The target was a tetratricopeptide repeat protein from Cytophagales.

Target sequence: MSAIQELDDNTHQQIARRSAAGNEYMEQGNYVSAIDEFRAAFKLVPEPYQDSDASLGLLASLGEAYYFTGEYLHAHAALAKAMHVPGAIGTPHIHLRLGEVQFELGNTQRAADELLRAYMGGGEEIFEGEDEKYFAFLKRNAVL

Starting minibinder: MITIKGRKFEVVKKEPGYVTAEDEDGDAAFFDPIDDDDWFLVDGYDIFRLTDDEVDEVLSADFN

This is the structural model for those sequences.
């Protein structure tokens, strides 16, 4: 069992500021700048990153931003790193995004597994607003 | 065929900045990481940093 390490106040404030900036860029559709801010924030997280409160949100946001730029290998790496942080496995939105990323990479079995995990935790509603192809794919590859 | 971290992979695709390979159970990616020039084996949730020798092996492998 590992302990969560607390960040010092200055580092915590810098991470929060860059995360907020990244989120504003996401809202503007400026995913390249969002990635820059989230990467800069994650570089401030001390090793092992799995022990820091900030890691899950930053890695999920990076995965999402990379997904929107179509950089699916980078999205996969960010989301895989996220899965090693306590609380990540079983979070429906993270499984949804990773499943979509795996779909785009052509990793059919992994895509089906992750999308099913998202569905089991978030129901059909988690697919609202997503490209219809992902839920259609899940229905073809799993018994719901 | 290459051997990375004791696992055997067949290289499937080479692009600038990444290589895709498959083992007997599924796909794995070897690519430039999020914020460094380091390469990682990424396979499902597994992430392992590659050594320089492992990178050389990945980059020198042939594919068909």
């Amino acid at each position: 069992m590992s302990a969560i390490q607390e960040l010092d106040d200055n580092t915590h404030q810098q991470i929060a500021r860059r995360s907020a900036a990244g989120n504003e860029y996401m809202e503007q559709g400026n995913y390249v700048s969002a990635i820059d801010e989230f990467r800069a924030a994650f570089k401030l997280v001390p090793e092992p990153y799995q022990d820091s409160d900030a890691s899950l949100g930053l890695l999920a946001s990076l995965g999402e931003a990379y997904y929107f730029t179509g950089e699916y290998l980078h999205a996969h790496a960010a989301l895989a790193k996220a899965m090693h942080v306590p609380g990540a496995i079983g979070t429906p939105h993270i499984h949804l995004r990773l499943g979509e990323v795996q779909f785009e990479l052509g990793n059919t079995q992994r895509a089906a597994d992750e999308l099913l995990r998202a569905y089991m935790g978030g129901g059909e509603e988690i697919f609202e607003g997503e490209d219809e192809k992902y839920f259609a794919f899940l229905k073809r590859n799993a018994v719901l | 065929m290459i051997t990375i971290k004791g696992r055997k992979f067949e290289v499937v695709k080479k692009e600038p900045g990444y290589v895709t390979a498959e083992d007997e159970d599924g796909d794995a990616a070897f690519f430039d990481p999020i914020d460094d020039d380091d390469w990682f084996l990424v396979d499902g949730y597994d992430i392992f940093r590659l050594t320089d020798d492992e990178v050389d092996e990945v980059l020198s492998a042939d594919f068909n």

All structures and binding effects here were computed, and would need to be confirmed by experiment.

The first candidate changed two loop residues of the binder, valine 42 to alanine and aspartate 43 to phenylalanine. Val42 had rested against the target's His76 and Ala77, and Asp43 had formed a salt bridge with its Arg110. Predicted affinity fell. No reliable bound structure emerged, but shrinking a nonpolar contact and removing a charge pair could both have contributed.

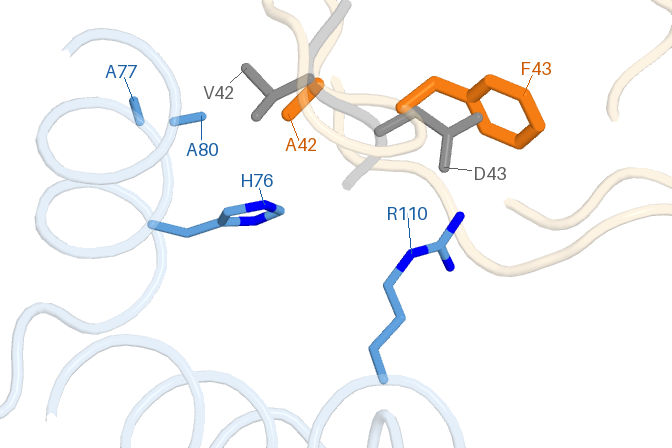
Valine 42 to alanine and aspartate 43 to phenylalanine, overlaid on the earlier pose, with old side chains gray, new ones orange, and target His76, Ala77, Ala80 and Arg110 blue. Here and below, any dashes link polar atoms that lie close in one sampled model; only those that persist from model to model count as bonds in the text.

With the starting design still the current lead, the next candidate changed aspartate 35 to glutamine and isoleucine 47 to arginine. Asp35, in a loop, had grazed target Arg39 and Lys43, while Ile47, on strand 6, had packed against target Ala80 and Lys81. The calculation disfavored the pair. The binder's placement was uncertain, though an arginine beside the positive Lys81 may have been repelled.

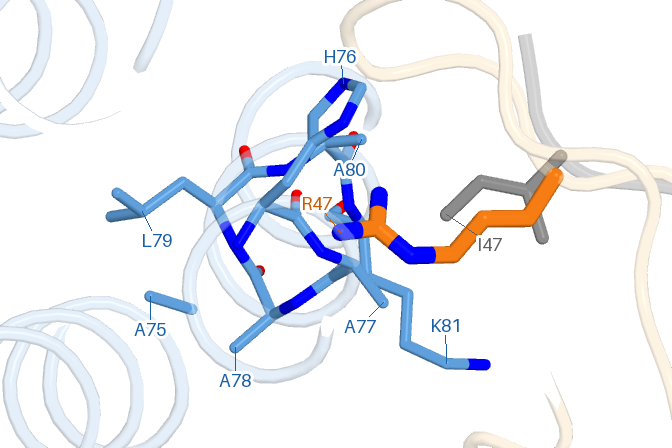
Isoleucine 47 to arginine, overlaid on the earlier pose, with target residues Ala75 through Lys81.

Alanine 29 to phenylalanine, on strand 4, came with proline 33 to glutamine, in a loop. Ala29 had only brushed the target's Leu73, and Pro33 its His74. This candidate was less likely to bind, by the model. It had no dependable pose, and such faint original contacts explained little, although losing the rigid proline might have loosened the loop.

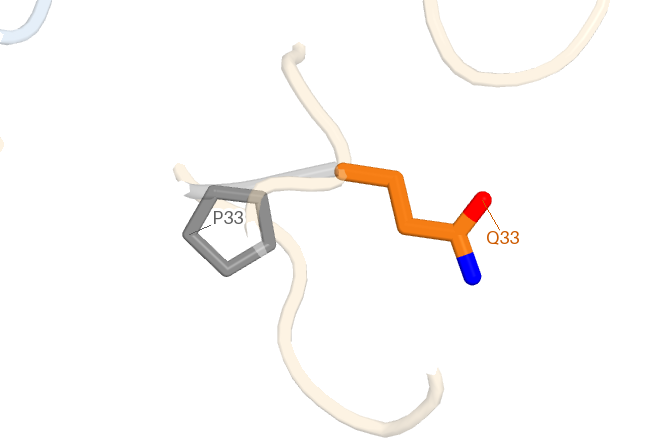
Proline 33 to glutamine, overlaid on the earlier pose.

Next came isoleucine 34 to glutamate and isoleucine 47 to tyrosine. The loop residue Ile34 had leaned on target Tyr66 and Lys81, its backbone hydrogen-bonded to Arg39, while Ile47 had met target Ala80 and Lys81. Predicted affinity rose sharply, and this became the current lead.

Glu34 formed a salt bridge with target Arg39, and Tyr47 lay against target Ala77 and Lys81. The target's His74 also gained packing from binder Phe31 and a hydrogen bond from the backbone of binder Pro33. An acid probably suited this positive patch, and an aromatic ring could cover the lysine's hydrocarbon stem, but neither substitution was tested alone.

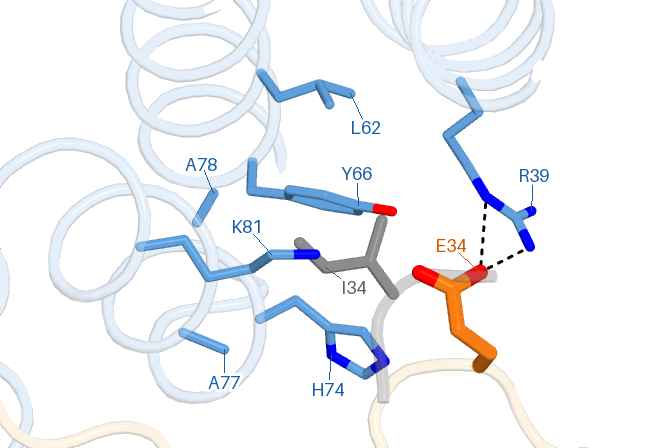
Isoleucine 34 to glutamate, with target residues including Arg39, Tyr66, His74 and Lys81.

On that background, a candidate changed proline 33 to threonine and aspartate 43 to tryptophan. These loop residues had supplied the backbone bond to target His74 and the salt bridge to target Arg110, respectively. The substitutions were predicted to destabilize the complex greatly. No trustworthy arrangement was found; a more flexible loop and a bulky neutral ring in place of an acid were both plausible causes.

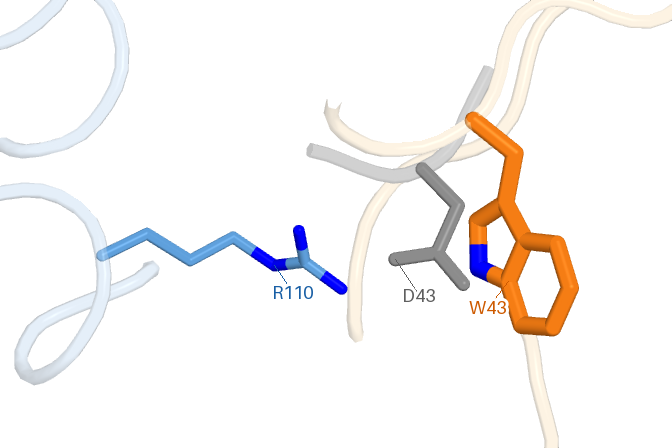
Aspartate 43 to tryptophan, with target Arg110.

Another candidate combined phenylalanine 31 to leucine with aspartate 32 to asparagine. Phe31, on strand 4, had covered target Leu73, His74 and Ala77, whereas Asp32, in the adjoining loop, had no lasting target contact. It was predicted to bind far worse. Its contacts could not be assigned, but leucine may have been a poor replacement for the broad ring, and the lost charge may also have mattered.

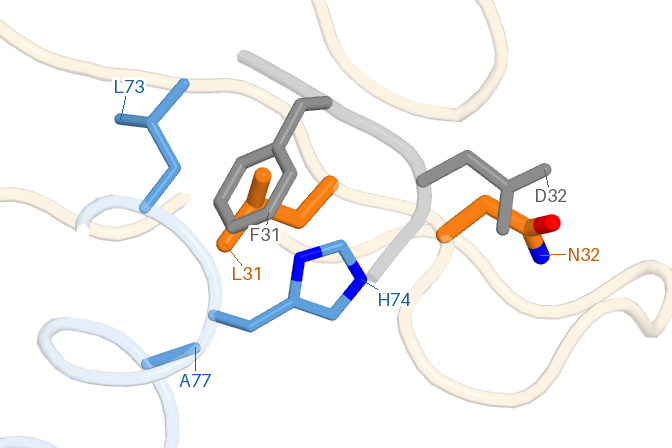
Phenylalanine 31 to leucine and aspartate 32 to asparagine, with target Leu73, His74 and Ala77.

Aspartate 32 to glutamate was then paired with aspartate 43 to phenylalanine. Of these loop acids, only Asp43 had a steady partner, target Arg110. The calculation strongly disfavored the candidate and gave no convincing pose. Every replacement of Asp43 had now fared poorly, suggesting that Arg110 preferred an acid to an aromatic ring, though a second substitution was always present.

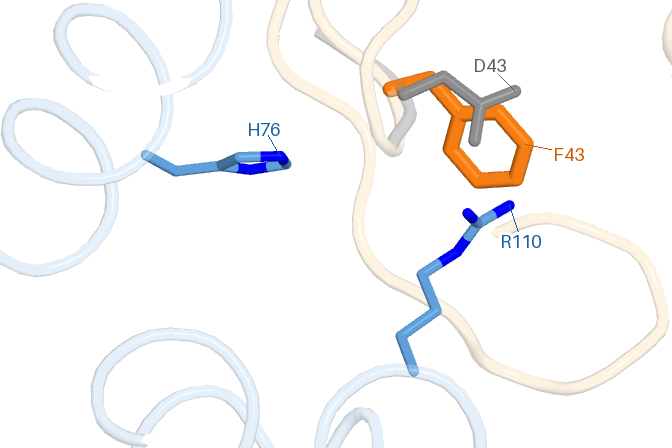
Aspartate 43 to phenylalanine, with target His76 and Arg110.

The following candidate changed threonine 20 to isoleucine on strand 3 and alanine 28 to isoleucine on strand 4. Neither original residue had consistently touched the target. The pair was predicted to stabilize the complex, and joined Glu34 and Tyr47 in the current lead.

Ile20 now packed against target Leu73, while Ile28 made no steady contact. The binder also shifted: its Phe30 settled onto Leu73 and His74, its Tyr18 moved from Leu73 to His74, its Phe31 left Leu73, and its Asp27 left target Asn107. The added nonpolar contact may have helped, as may isoleucine's preference for strands, but the two substitutions' contributions could not be separated.

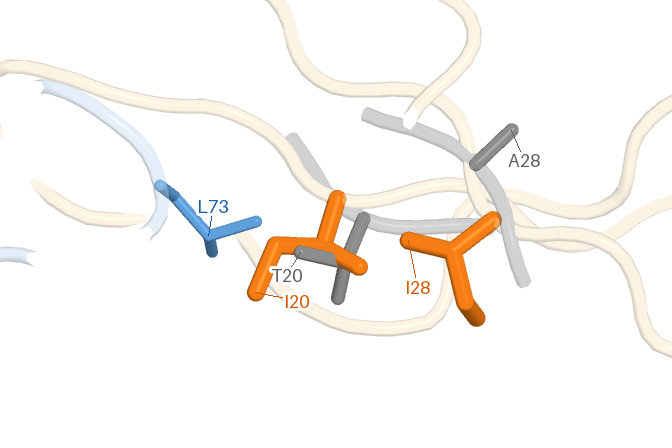
Threonine 20 to isoleucine and alanine 28 to isoleucine, with target Leu73 and the old binder overlaid on the new pose.

From there, aspartate 23 to asparagine was tried with aspartate 32 to leucine. Asp23, on strand 3, had no regular partner, but in the current lead Asp32 formed a salt bridge with target Arg39 and a hydrogen bond with target His74. The candidate was predicted to bind worse. In an altered pose, Leu32 lay against target Leu73 and His74, Asn23 skimmed target Arg110, and binder Ile20 lost Leu73. The new packing probably did not repay the lost polar bonds, even with binder Asp27 now pairing with Arg110.

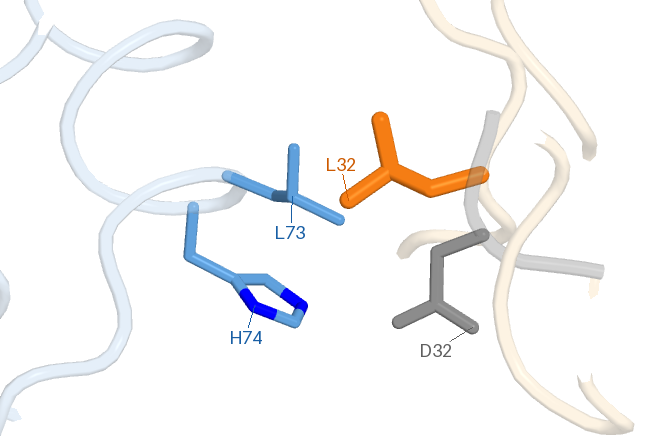
Aspartate 32 to leucine, with target Leu73 and His74 and the old binder overlaid on the new pose.

Aspartate 32 to leucine was also combined with glycine 17 to methionine. Gly17, in a loop, had lightly touched target His74, which Asp32 engaged along with Arg39. Predicted affinity fell steeply. Met17 found no steady partner, Leu32 met His74, and the binder again moved, pulling Ile20 off target Leu73 and Tyr18 and Phe30 off His74. The repeated rearrangement pointed to the shared leucine, while losing a flexible glycine may have added to the cost.

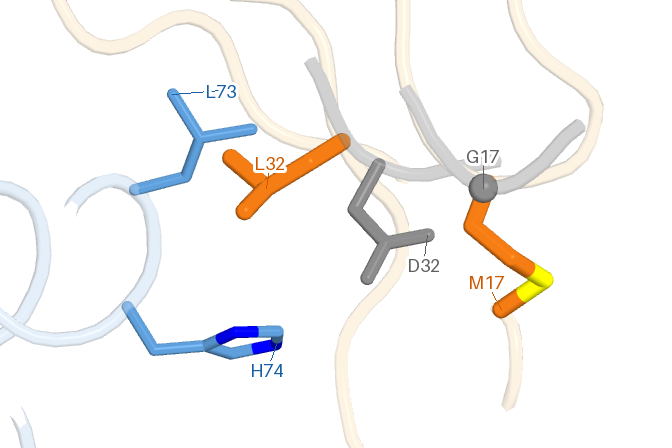
Aspartate 32 to leucine and glycine 17 to methionine, with target Leu73 and His74 and the old binder overlaid on the new pose.

The next substitutions were aspartate 35 to asparagine and phenylalanine 40 to methionine. Asp35 by now formed salt bridges with target Arg39 and Lys43, and Phe40, on strand 5, sat against target Ala77, Ala80 and Lys81. By the model, this candidate was much less likely to bind. Its position was unresolved, but a neutral amide could not keep the salt bridges, and flexible methionine may have covered the small alanines less well than a ring.

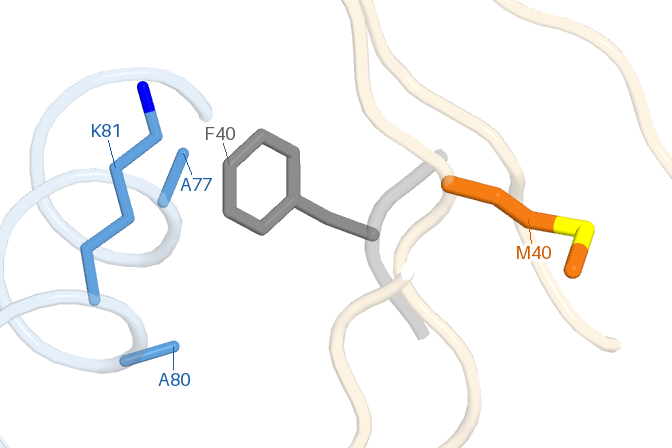
Phenylalanine 40 to methionine, with target Ala77, Ala80 and Lys81.

Phenylalanine 30 to tyrosine and phenylalanine 40 to tyrosine each added a hydroxyl group. Phe30, on strand 4, had contacted target Leu73, His74 and Ala77, and Phe40 the neighboring Ala77, Ala80 and Lys81. The pair was heavily disfavored by the calculation.

Tyr30 hydrogen-bonded to the target backbone at Leu73 and Ala77 and packed against Leu73 and His76, but Tyr40 had no stable contact. As the pose changed, binder Asp32 lost its bond to target His74, and binder Asp38 its salt bridge to target Lys81. The hydroxyls seemingly could not be accommodated without disturbing the wider interface.

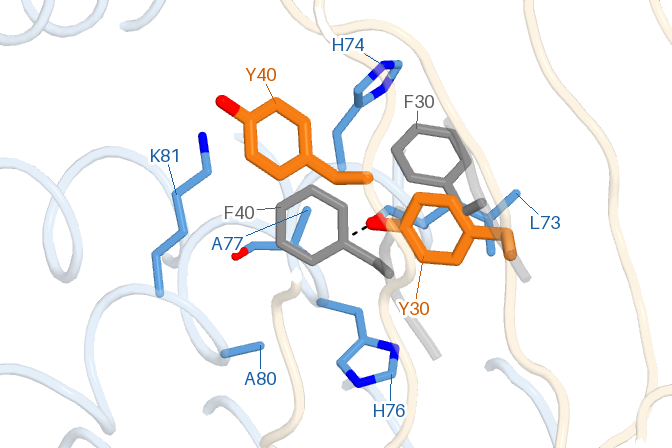
Phenylalanine 30 to tyrosine and phenylalanine 40 to tyrosine, with target Leu73, His74, His76, Ala77, Ala80 and Lys81.

A related candidate joined phenylalanine 30 to tyrosine with tyrosine 47 to isoleucine, the starting residue. Phe30 had occupied the target's Leu73 patch, while Tyr47 had hydrogen-bonded to target Tyr49 and rested on Lys81 and His84. It was predicted to bind much worse. Tyr30 made the same bonds to the target backbone, and Ile47 touched Ala80 and Lys81. The binder shifted, with its Phe40 leaving Ala77 and Ala80 and its Asp38 again losing Lys81. Tyr30 may therefore have displaced its neighbors in both candidates, though the loss of Tyr47 could also have hurt.

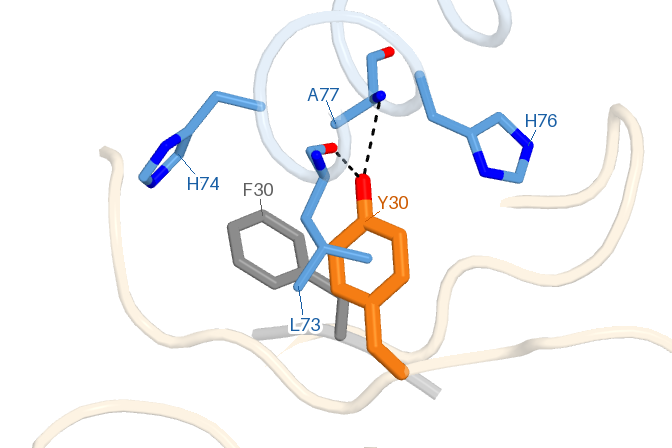
Phenylalanine 30 to tyrosine, with target Leu73, His74, His76 and Ala77.

Phenylalanine 30 to glutamate was tested alongside tyrosine 45 to phenylalanine. Phe30 had covered target Leu73, His74 and Ala77, and the loop residue Tyr45 had lain against target Ala80 and Met83, its backbone bonded to His84. The substitutions were predicted to destabilize the complex severely. No clear binding mode emerged, but burying a charge on a largely nonpolar patch was a likely penalty.

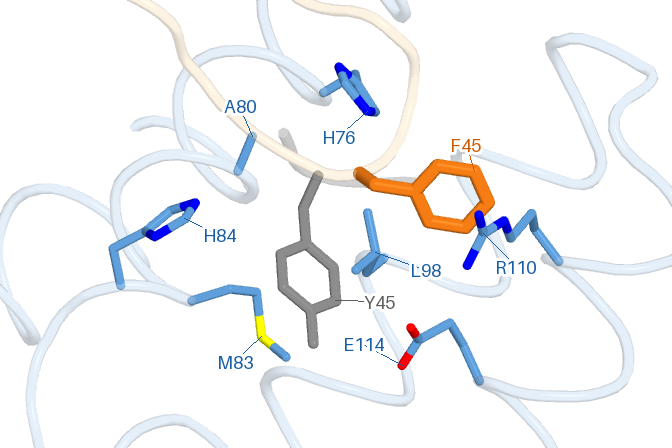
Tyrosine 45 to phenylalanine, overlaid on the earlier pose, with target residues including Ala80, Met83, His84 and Glu114.

Valine 42 to alanine was likewise paired with tyrosine 45 to phenylalanine. Val42 had touched target Leu73 and made backbone hydrogen bonds to His76 and Gln102, while Tyr45 had engaged target Ala80, Met83 and His84. Predicted affinity fell a long way. The backbone bonds survived, as did the Met83 contact, but Ala42 no longer reached Leu73 and Phe45 lost Ala80. This loop apparently depended on side-chain fit as well as on its backbone.

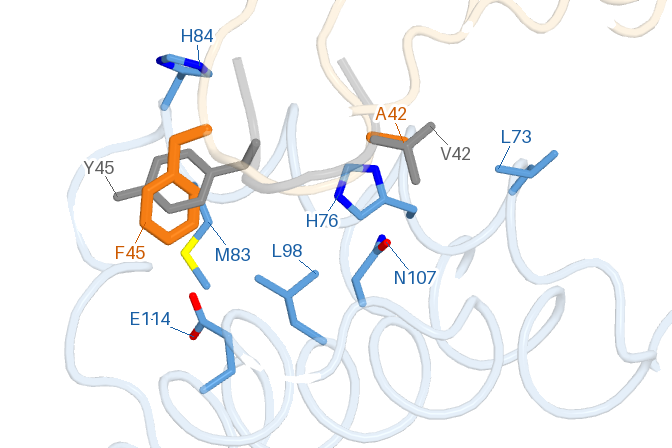
Tyrosine 45 to phenylalanine and valine 42 to alanine, with target residues including Leu73, His76, Met83 and His84.

Another candidate changed phenylalanine 30 to valine and leucine 41 to alanine. Phe30 had spanned target Leu73, His74 and Ala77, whereas Leu41, on strand 5, had only just reached target His76. Binding was far less likely, by the model, and the binder could not be placed reliably. Valine was probably too short to replace the ring, and trimming Leu41 might have weakened the binder's own fold.

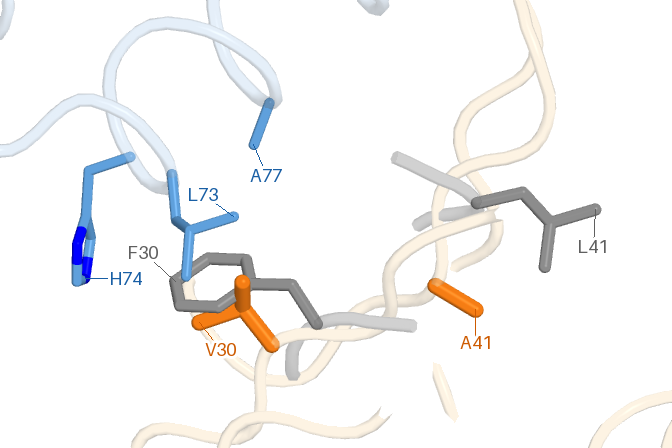
Phenylalanine 30 to valine and leucine 41 to alanine, with target Leu73, His74 and Ala77.

Phenylalanine 30 to arginine came with aspartate 38 to leucine. Phe30 had sat on that same patch, and Asp38, on strand 5, had paired with target Lys81. The calculation disfavored this candidate by a wide margin. Without a credible pose the cause was uncertain, but the substitutions put a charge at a packing site and removed one from a salt bridge.

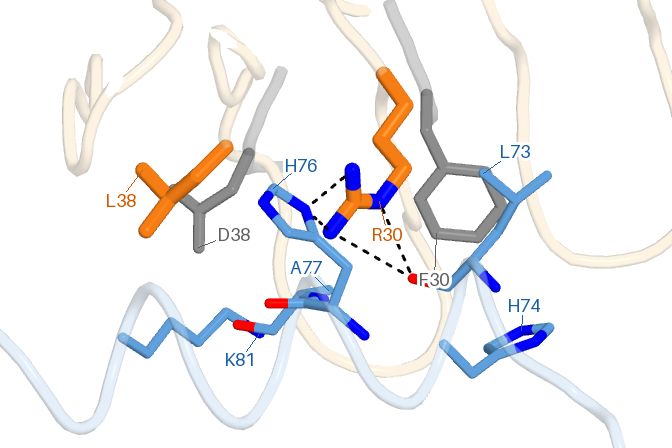
Phenylalanine 30 to arginine and aspartate 38 to leucine, with target Leu73, His74, His76, Ala77 and Lys81.

The best design overall carried threonine 20 to isoleucine, alanine 28 to isoleucine, isoleucine 34 to glutamate and isoleucine 47 to tyrosine. It was predicted to bind far better than the starting design, with a confidently modelled interface.

Final minibinder: MITIKGRKFEVVKKEPGYVIAEDEDGDIAFFDPEDDDDWFLVDGYDYFRLTDDEVDEVLSADFN

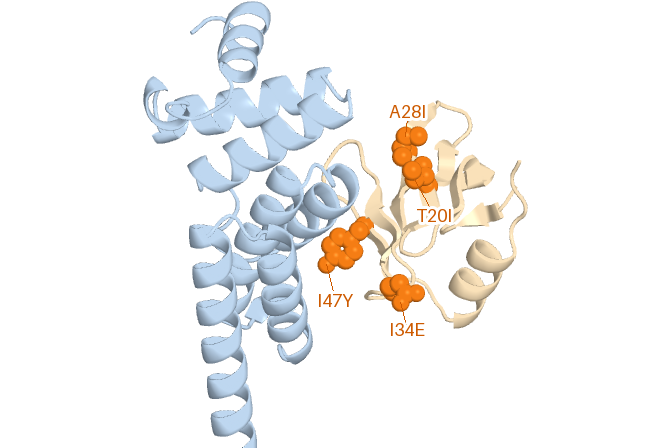
The whole final complex, with the target pale blue, the binder pale orange, and side chains that differ from the start as orange spheres.

Taken together, the predictions favored a binder that covered the target's helical surface from Leu73 to His84 with nonpolar and aromatic side chains. Binder Tyr18, Ile20 and Phe30 gathered around Leu73 and His74, with Val42 also reaching Leu73. Binder Phe40 covered Ala77, Ala80 and Lys81, and binder Tyr45 and Tyr47 extended the contact to Met83 and His84. The backbone of binder Val42 and Gly44 added hydrogen bonds to target His76 and Gln102.

Around that core, the predictions favored acids facing the target's positive residues: Asp32 and Asp35 at Arg39, Asp35 also at Lys43, Asp36 and Asp38 at Lys81, and Asp43 at Arg110. Binder Glu34 ended up holding Arg39 through its backbone. Because substitutions came in pairs, the lessons for single positions remained inferences. The calculations nonetheless argued against neutralizing the salt-bridging acids, shrinking the packing side chains, or giving position 30 a charge or a hydroxyl, even when that hydroxyl made new hydrogen bonds.